Biochemist: What surface does this nanobody cover on its target, the DUF6174 domain-containing protein from Leptothrix ochracea? Both chains are numbered sequentially, with no antibody numbering scheme.

Target: MKPIHGWAFSTLLFLLTSCGGSAAPAVPPTTWPAVTDRASAGARWAALGIRSYRFTLHTTCFCLPEEDIVITVQSGSMVSAIYALSGQAVPASRVSTLVATSVEGLLALIDSAAARPAAVLNVTYHPSLGYPQSMYIDWVQNMADDEFGYTVVNLTML

Starting nanobody: QVQLVESGGGLVQPGGSLRLSCAASGFTIEDYSMAWFRQAPGKEREGVSWLAGFIGFATYVDSVKDRFTISRHNANNTVYLQMNMLKPEDTAIYYCAAKRGLGLNTDESKYKYWGQGTQVTVSS

Structural biologist: It covers a patch of helix, strand and loop. The binder's CDR2 lies against a largely hydrophobic area that includes target Val99, Leu109, Trp139 and Phe148. CDR3 touches the target loops at Phe62 and Cys63 and at Asp145 and Asp146, while CDR1 reaches target Arg116. All the structures and binding changes here are computational predictions, not experimental observations.

Biochemist: The first trial is F57V+L102R. Is it worth synthesizing if my goal is tighter binding?

Structural biologist: No, it is predicted to bind worse. In the parent sequence, our best design so far, CDR2 Phe57 rests against target Thr59, Val99 and Phe148, and CDR3 Leu102 against target Arg116 and Trp139. The variant cannot be placed reliably, so its contacts are unknown. Losing the ring or putting a positive charge beside target Arg116 might hurt, but the two effects cannot be separated.

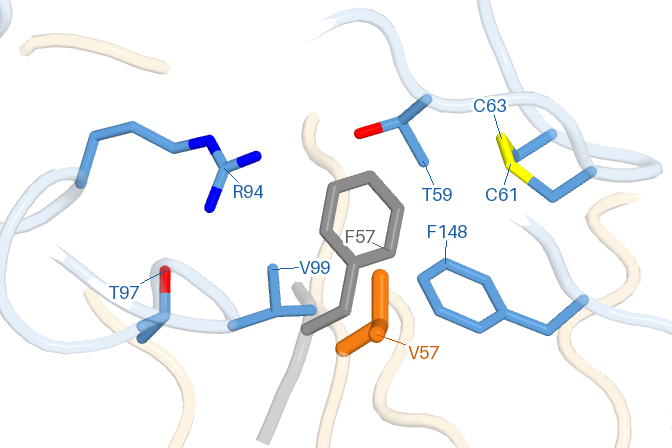
F57V is shown near target Thr59, Val99 and Phe148, with the old side chain in gray, the new one in orange and target residues in blue. Only one of the repeated predictions is pictured each time, with dashes for its possible hydrogen bonds; the text follows the consensus of the predictions, so the two can differ.

Biochemist: Where does L102G land relative to the parent sequence?

Structural biologist: On par in predicted binding, so the parent stays. Leucine's packing and its backbone hydrogen bond to target Asp146 give way to a backbone hydrogen bond to target Trp139, and binder Phe57 picks up target Arg94. These gains may offset the losses.

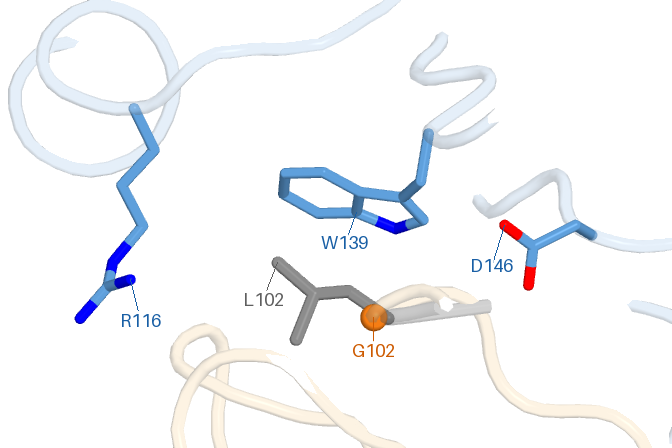
L102G is shown with target Arg116, Trp139 and Asp146.

Biochemist: Should F57G be considered a downgrade?

Structural biologist: No, it is modelled as essentially a lateral move, and is not kept. Glycine only grazes target Thr97 and Val99, and binder Ala58 loses its backbone hydrogen bond to target Arg94. The contacts do not explain why removing the ring costs so little.

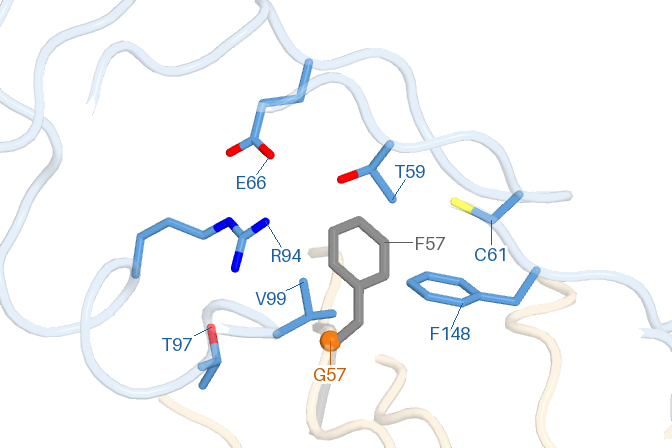
F57G is shown with target Thr59, Arg94, Thr97, Val99 and Phe148.

Biochemist: Does F57Y show enhanced affinity over the parent sequence?

Structural biologist: Yes, predicted affinity is enhanced, and the edit is carried forward. Tyrosine keeps the ring's contacts, adds packing against target Arg94 and hydrogen bonds to target Glu66. Elsewhere, binder Phe54 and Leu102 gain target Ile137 and binder Thr106 gains target Leu64, although CDR3 loses hydrogen bonds to target Phe62 and Asp145. A ring with a polar tip plausibly suits this hydrophobic patch with charged edges, though the gain need not come from the new hydrogen bond.

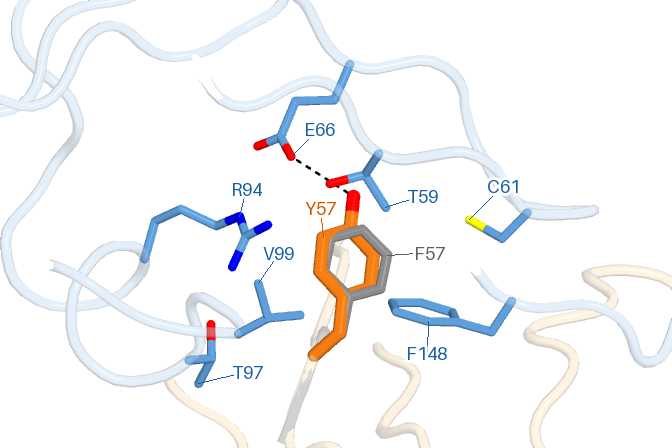
F57Y is shown with target Thr59, Glu66, Arg94, Val99 and Phe148.

Biochemist: What's the likely effect of I55Y?

Structural biologist: A large predicted loss in binding, so it is dropped. Ile55, in CDR2, nestles against target Val99, Leu109 and Phe148. The tyrosine variant yields no trustworthy arrangement, but a long, polar-tipped ring may simply not fit that space.

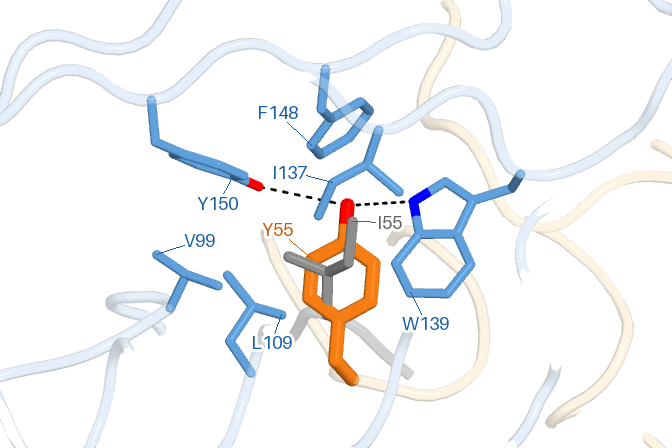
I55Y is shown with target Val99, Leu109, Ile137 and Phe148.

Biochemist: Is L102F+T106I worth making for tighter binding?

Structural biologist: Yes, likely so: it is predicted to bind better and becomes the parent sequence. In CDR3, Phe102 touches target Ile137 and Trp139 as leucine does, and its hydrogen bond to target Asp146 now joins the two backbones. Binder Ile106 keeps threonine's contact with target Leu64. Target Trp139 also gains binder Arg100 and loses binder Phe54. Both edits offer more nonpolar surface to nonpolar partners, which may help, but neither can take the credit alone.

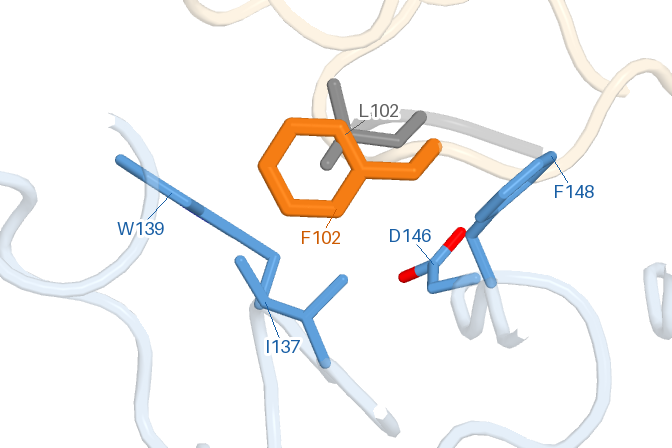
L102F is shown with target Ile137, Trp139, Asp146 and Phe148.

Biochemist: Where does L104F land against that new parent?

Structural biologist: Far below it in predicted binding, so leucine stays. In CDR3, Leu104 lies against target Cys63 and shares a backbone hydrogen bond with target Phe62. Phenylalanine touches target Cys61 and Cys63 but loses that bond, suggesting that the ring pushes the backbones out of register.

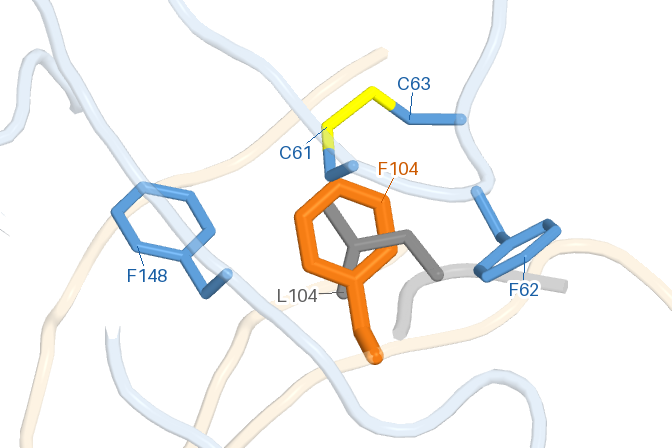
L104F is shown with target Cys61, Phe62, Cys63 and Phe148.

Biochemist: Would you call G56L+Y57L a downgrade?

Structural biologist: Yes, a large predicted downgrade, and it is discarded. Binder Gly56 only brushes target Thr97 and Leu98, whereas Leu56 packs against Thr97. Binder Leu57 keeps tyrosine's packing partners but trades the hydrogen bond to target Glu66 for a backbone bond to target Thr97. Meanwhile, binder Ala58 loses its backbone bonds to target Arg94 and Thr97, and binder Phe54 swaps target Ile137 for Trp139. CDR2 seems to sit differently, and either edit could be responsible.

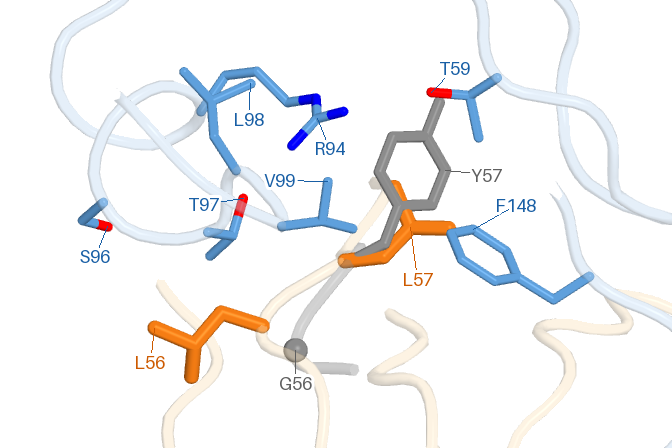
G56L+Y57L is shown with target Thr59, Arg94, Thr97, Leu98, Val99 and Phe148.

Biochemist: Does Y57T enhance affinity over the parent sequence?

Structural biologist: No, computed affinity is greatly diminished, so tyrosine stays. Threonine hydrogen bonds to target Arg94 and the Thr97 backbone and still touches Val99, but gives up target Thr59, Cys61, Glu66 and Phe148. Binder Ala58 loses its backbone bond to target Thr97, and binder Glu30 its salt bridge to target Arg116. The new polar contacts apparently cannot repay these losses, though size alone is no explanation, given the neutral F57G.

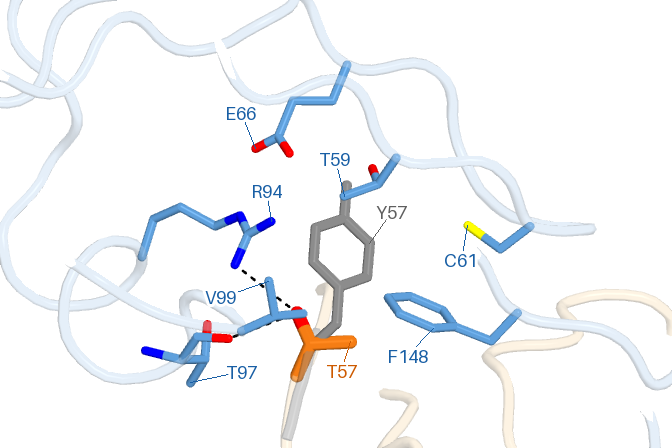
Y57T is shown with target Glu66, Arg94, Thr97, Val99 and Phe148.

Biochemist: What effect should I expect from I55L?

Structural biologist: A large loss in predicted binding, and the parent is unchanged. Both isomers touch target Leu109 and Phe148, so the contacts do not account for it. My inference is that this site is sensitive to side-chain shape as well as hydrophobicity.

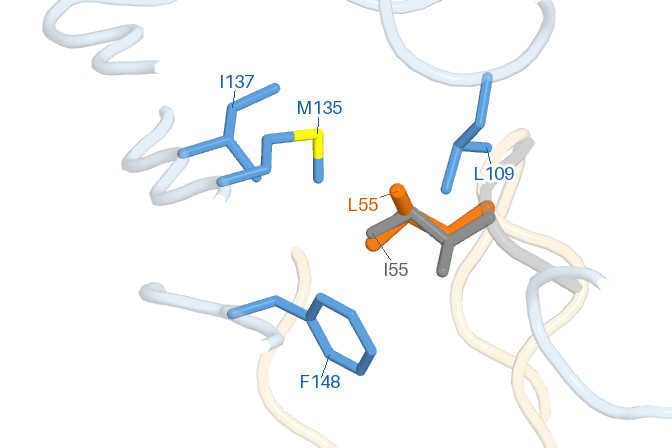
I55L is shown with target Leu109, Met135, Ile137 and Phe148.

Biochemist: Would A58P+F102L be worth synthesizing?

Structural biologist: No, it is expected to bind far worse and is set aside. Binder Ala58 makes backbone hydrogen bonds to target Arg94 and Thr97, while binder Phe102 covers target Ile137 and Trp139. The variant has no dependable binding geometry. Proline lacks an amide hydrogen and restricts the backbone, which could disrupt those bonds, but losing the ring at 102 may contribute too.

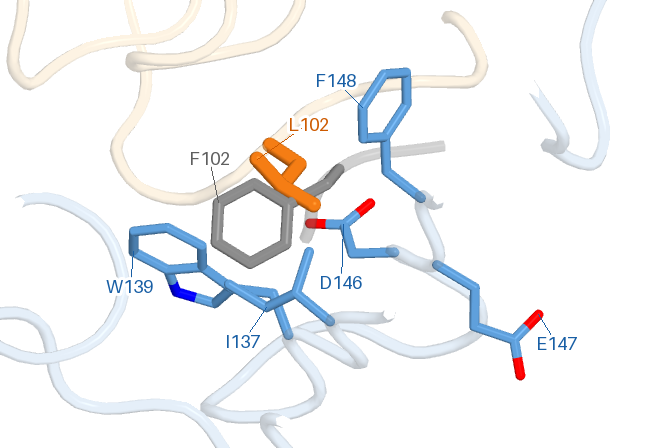
F102L is shown with target Ile137, Trp139 and Asp146.

Biochemist: Where does E30F+D31Y fall relative to the parent sequence?

Structural biologist: Far below it in the predictions, so neither edit is kept. Glu30 and Asp31 in CDR1 both form salt bridges with target Arg116. The variant's placement is too uncertain to read, but removing both negative charges beside that arginine is a plausible cause, as is the added bulk.

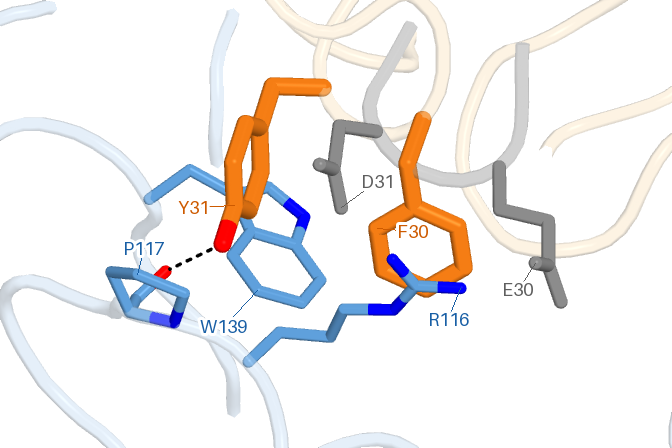
E30F+D31Y is shown with target Arg116, Pro117 and Trp139.

Biochemist: Should E30D count as a downgrade?

Structural biologist: No, it is a lateral move in predicted binding, and glutamate stays. Aspartate keeps the salt bridge to target Arg116 and also packs against it, so either length of acidic side chain seems to serve.

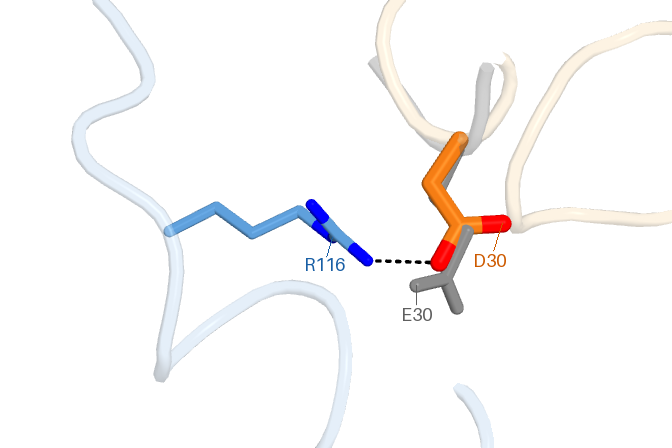
E30D is shown with target Arg116.

Biochemist: Does I55P show higher affinity than the parent sequence?

Structural biologist: No, modelled affinity is comparable, and isoleucine stays. Proline retains target Leu109 and Phe148 and adds Val99, while binder Phe54 regains target Trp139. Against that, binder Asp31 loses its salt bridge, and binder Tyr57 loses target Thr59 and Glu66. The compact ring may fit where leucine and tyrosine do not.

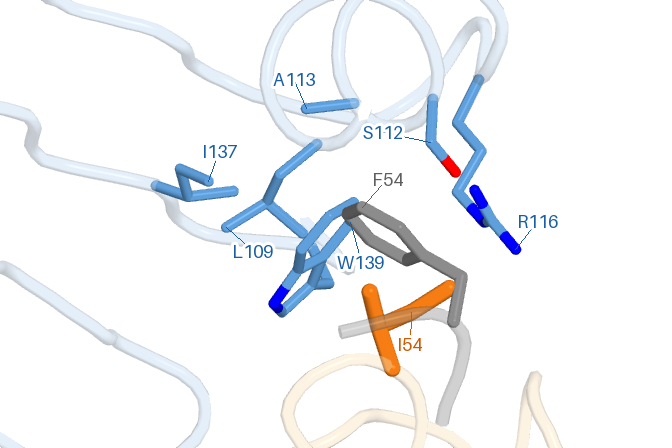
I55P is shown with target Val99, Leu109, Ile137 and Phe148.

Biochemist: What's the likely effect of F54I+I106R?

Structural biologist: A large predicted loss, so the parent stands. In CDR2, Phe54 spreads over target Leu109, Ser112, Ala113, Arg116 and Ile137, while binder Ile106 meets target Leu64. No credible complex emerges for the variant. A branched side chain at 54 or a charge facing target Leu64 could be at fault, and this trial cannot say which.

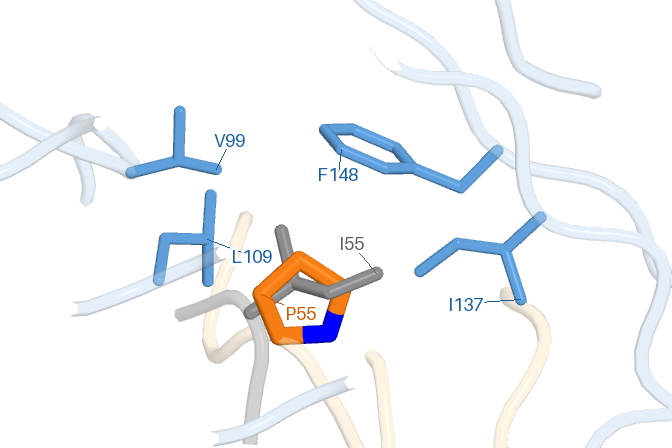
F54I is shown with target Leu109, Ser112, Ala113, Arg116 and Ile137.

Biochemist: Is F54G worth synthesizing for tighter binding?

Structural biologist: Yes, it is predicted to bind far better, and it is kept. Glycine gives up the ring's packing and only skims target Arg116, but neighbouring binder Ile55 now reaches target Ser112, Ala113 and Trp139. Removing the ring, or freeing the backbone, may let CDR2 settle closer to the target helix. The gain comes even though binder Asp31 loses its salt bridge and binder Tyr57 loses target Thr59 and Glu66.

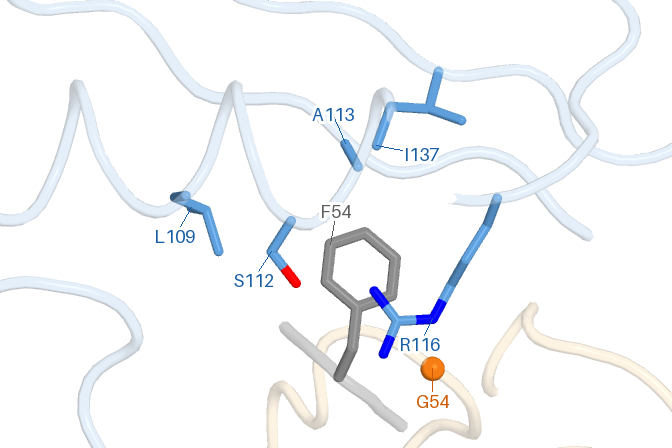
F54G is shown with target Leu109, Ser112, Ala113, Arg116 and Ile137.

Biochemist: Which design is best overall?

Structural biologist: The one carrying F54G+F57Y+L102F+T106I. It is predicted to bind far better than the start, with a confidently modelled interface.

Final nanobody: QVQLVESGGGLVQPGGSLRLSCAASGFTIEDYSMAWFRQAPGKEREGVSWLAGGIGYATYVDSVKDRFTISRHNANNTVYLQMNMLKPEDTAIYYCAAKRGFGLNIDESKYKYWGQGTQVTVSS

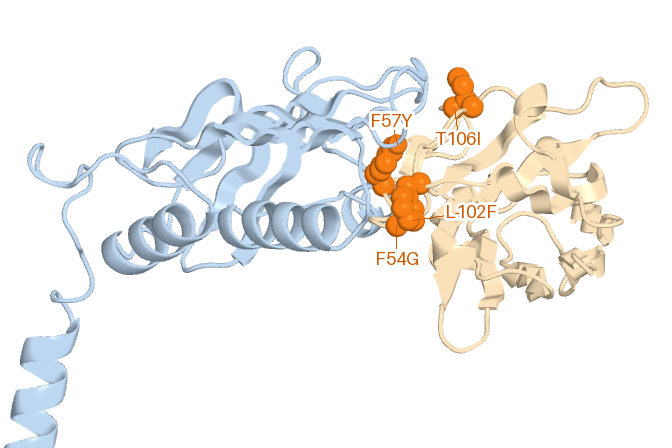
The whole final complex is shown with the target in pale blue, the binder in pale orange and side chains that differ from the start as orange spheres.

Biochemist: So what does this target want from a binder?

Structural biologist: In CDR2, the predictions favor glycine at 54 beside isoleucine at 55, which covers target Leu109, Ser112, Ala113, Trp139 and Phe148. They favor tyrosine at 57, finally resting on target Cys61, Cys63 and Phe148, and an Ala58 backbone free to bond with target Arg94.

In CDR3, they favor hydrophobic side chains: Phe102 against target Arg116, Pro117 and Trp139, Leu104 against target Cys63, and Ile106 against target Cys63 and Leu64, with the gain at 102 and 106 supported only as a pair. Around that core, binder Glu30 pairs with target Arg116 and binder Lys110 with target Asp145, while the framework meets target Pro91, Ser93 and Arg94, though Lys110 and the framework are untested.

The predictions argue against leucine or tyrosine at binder position 55, threonine at 57 and phenylalanine at 104. Paired edits also caution, less specifically, against proline at 58, arginine at 102 or 106, and aromatic replacements for both CDR1 acids. Overall, they favor nonpolar side chains of the right shape, with room to settle, over added bulk.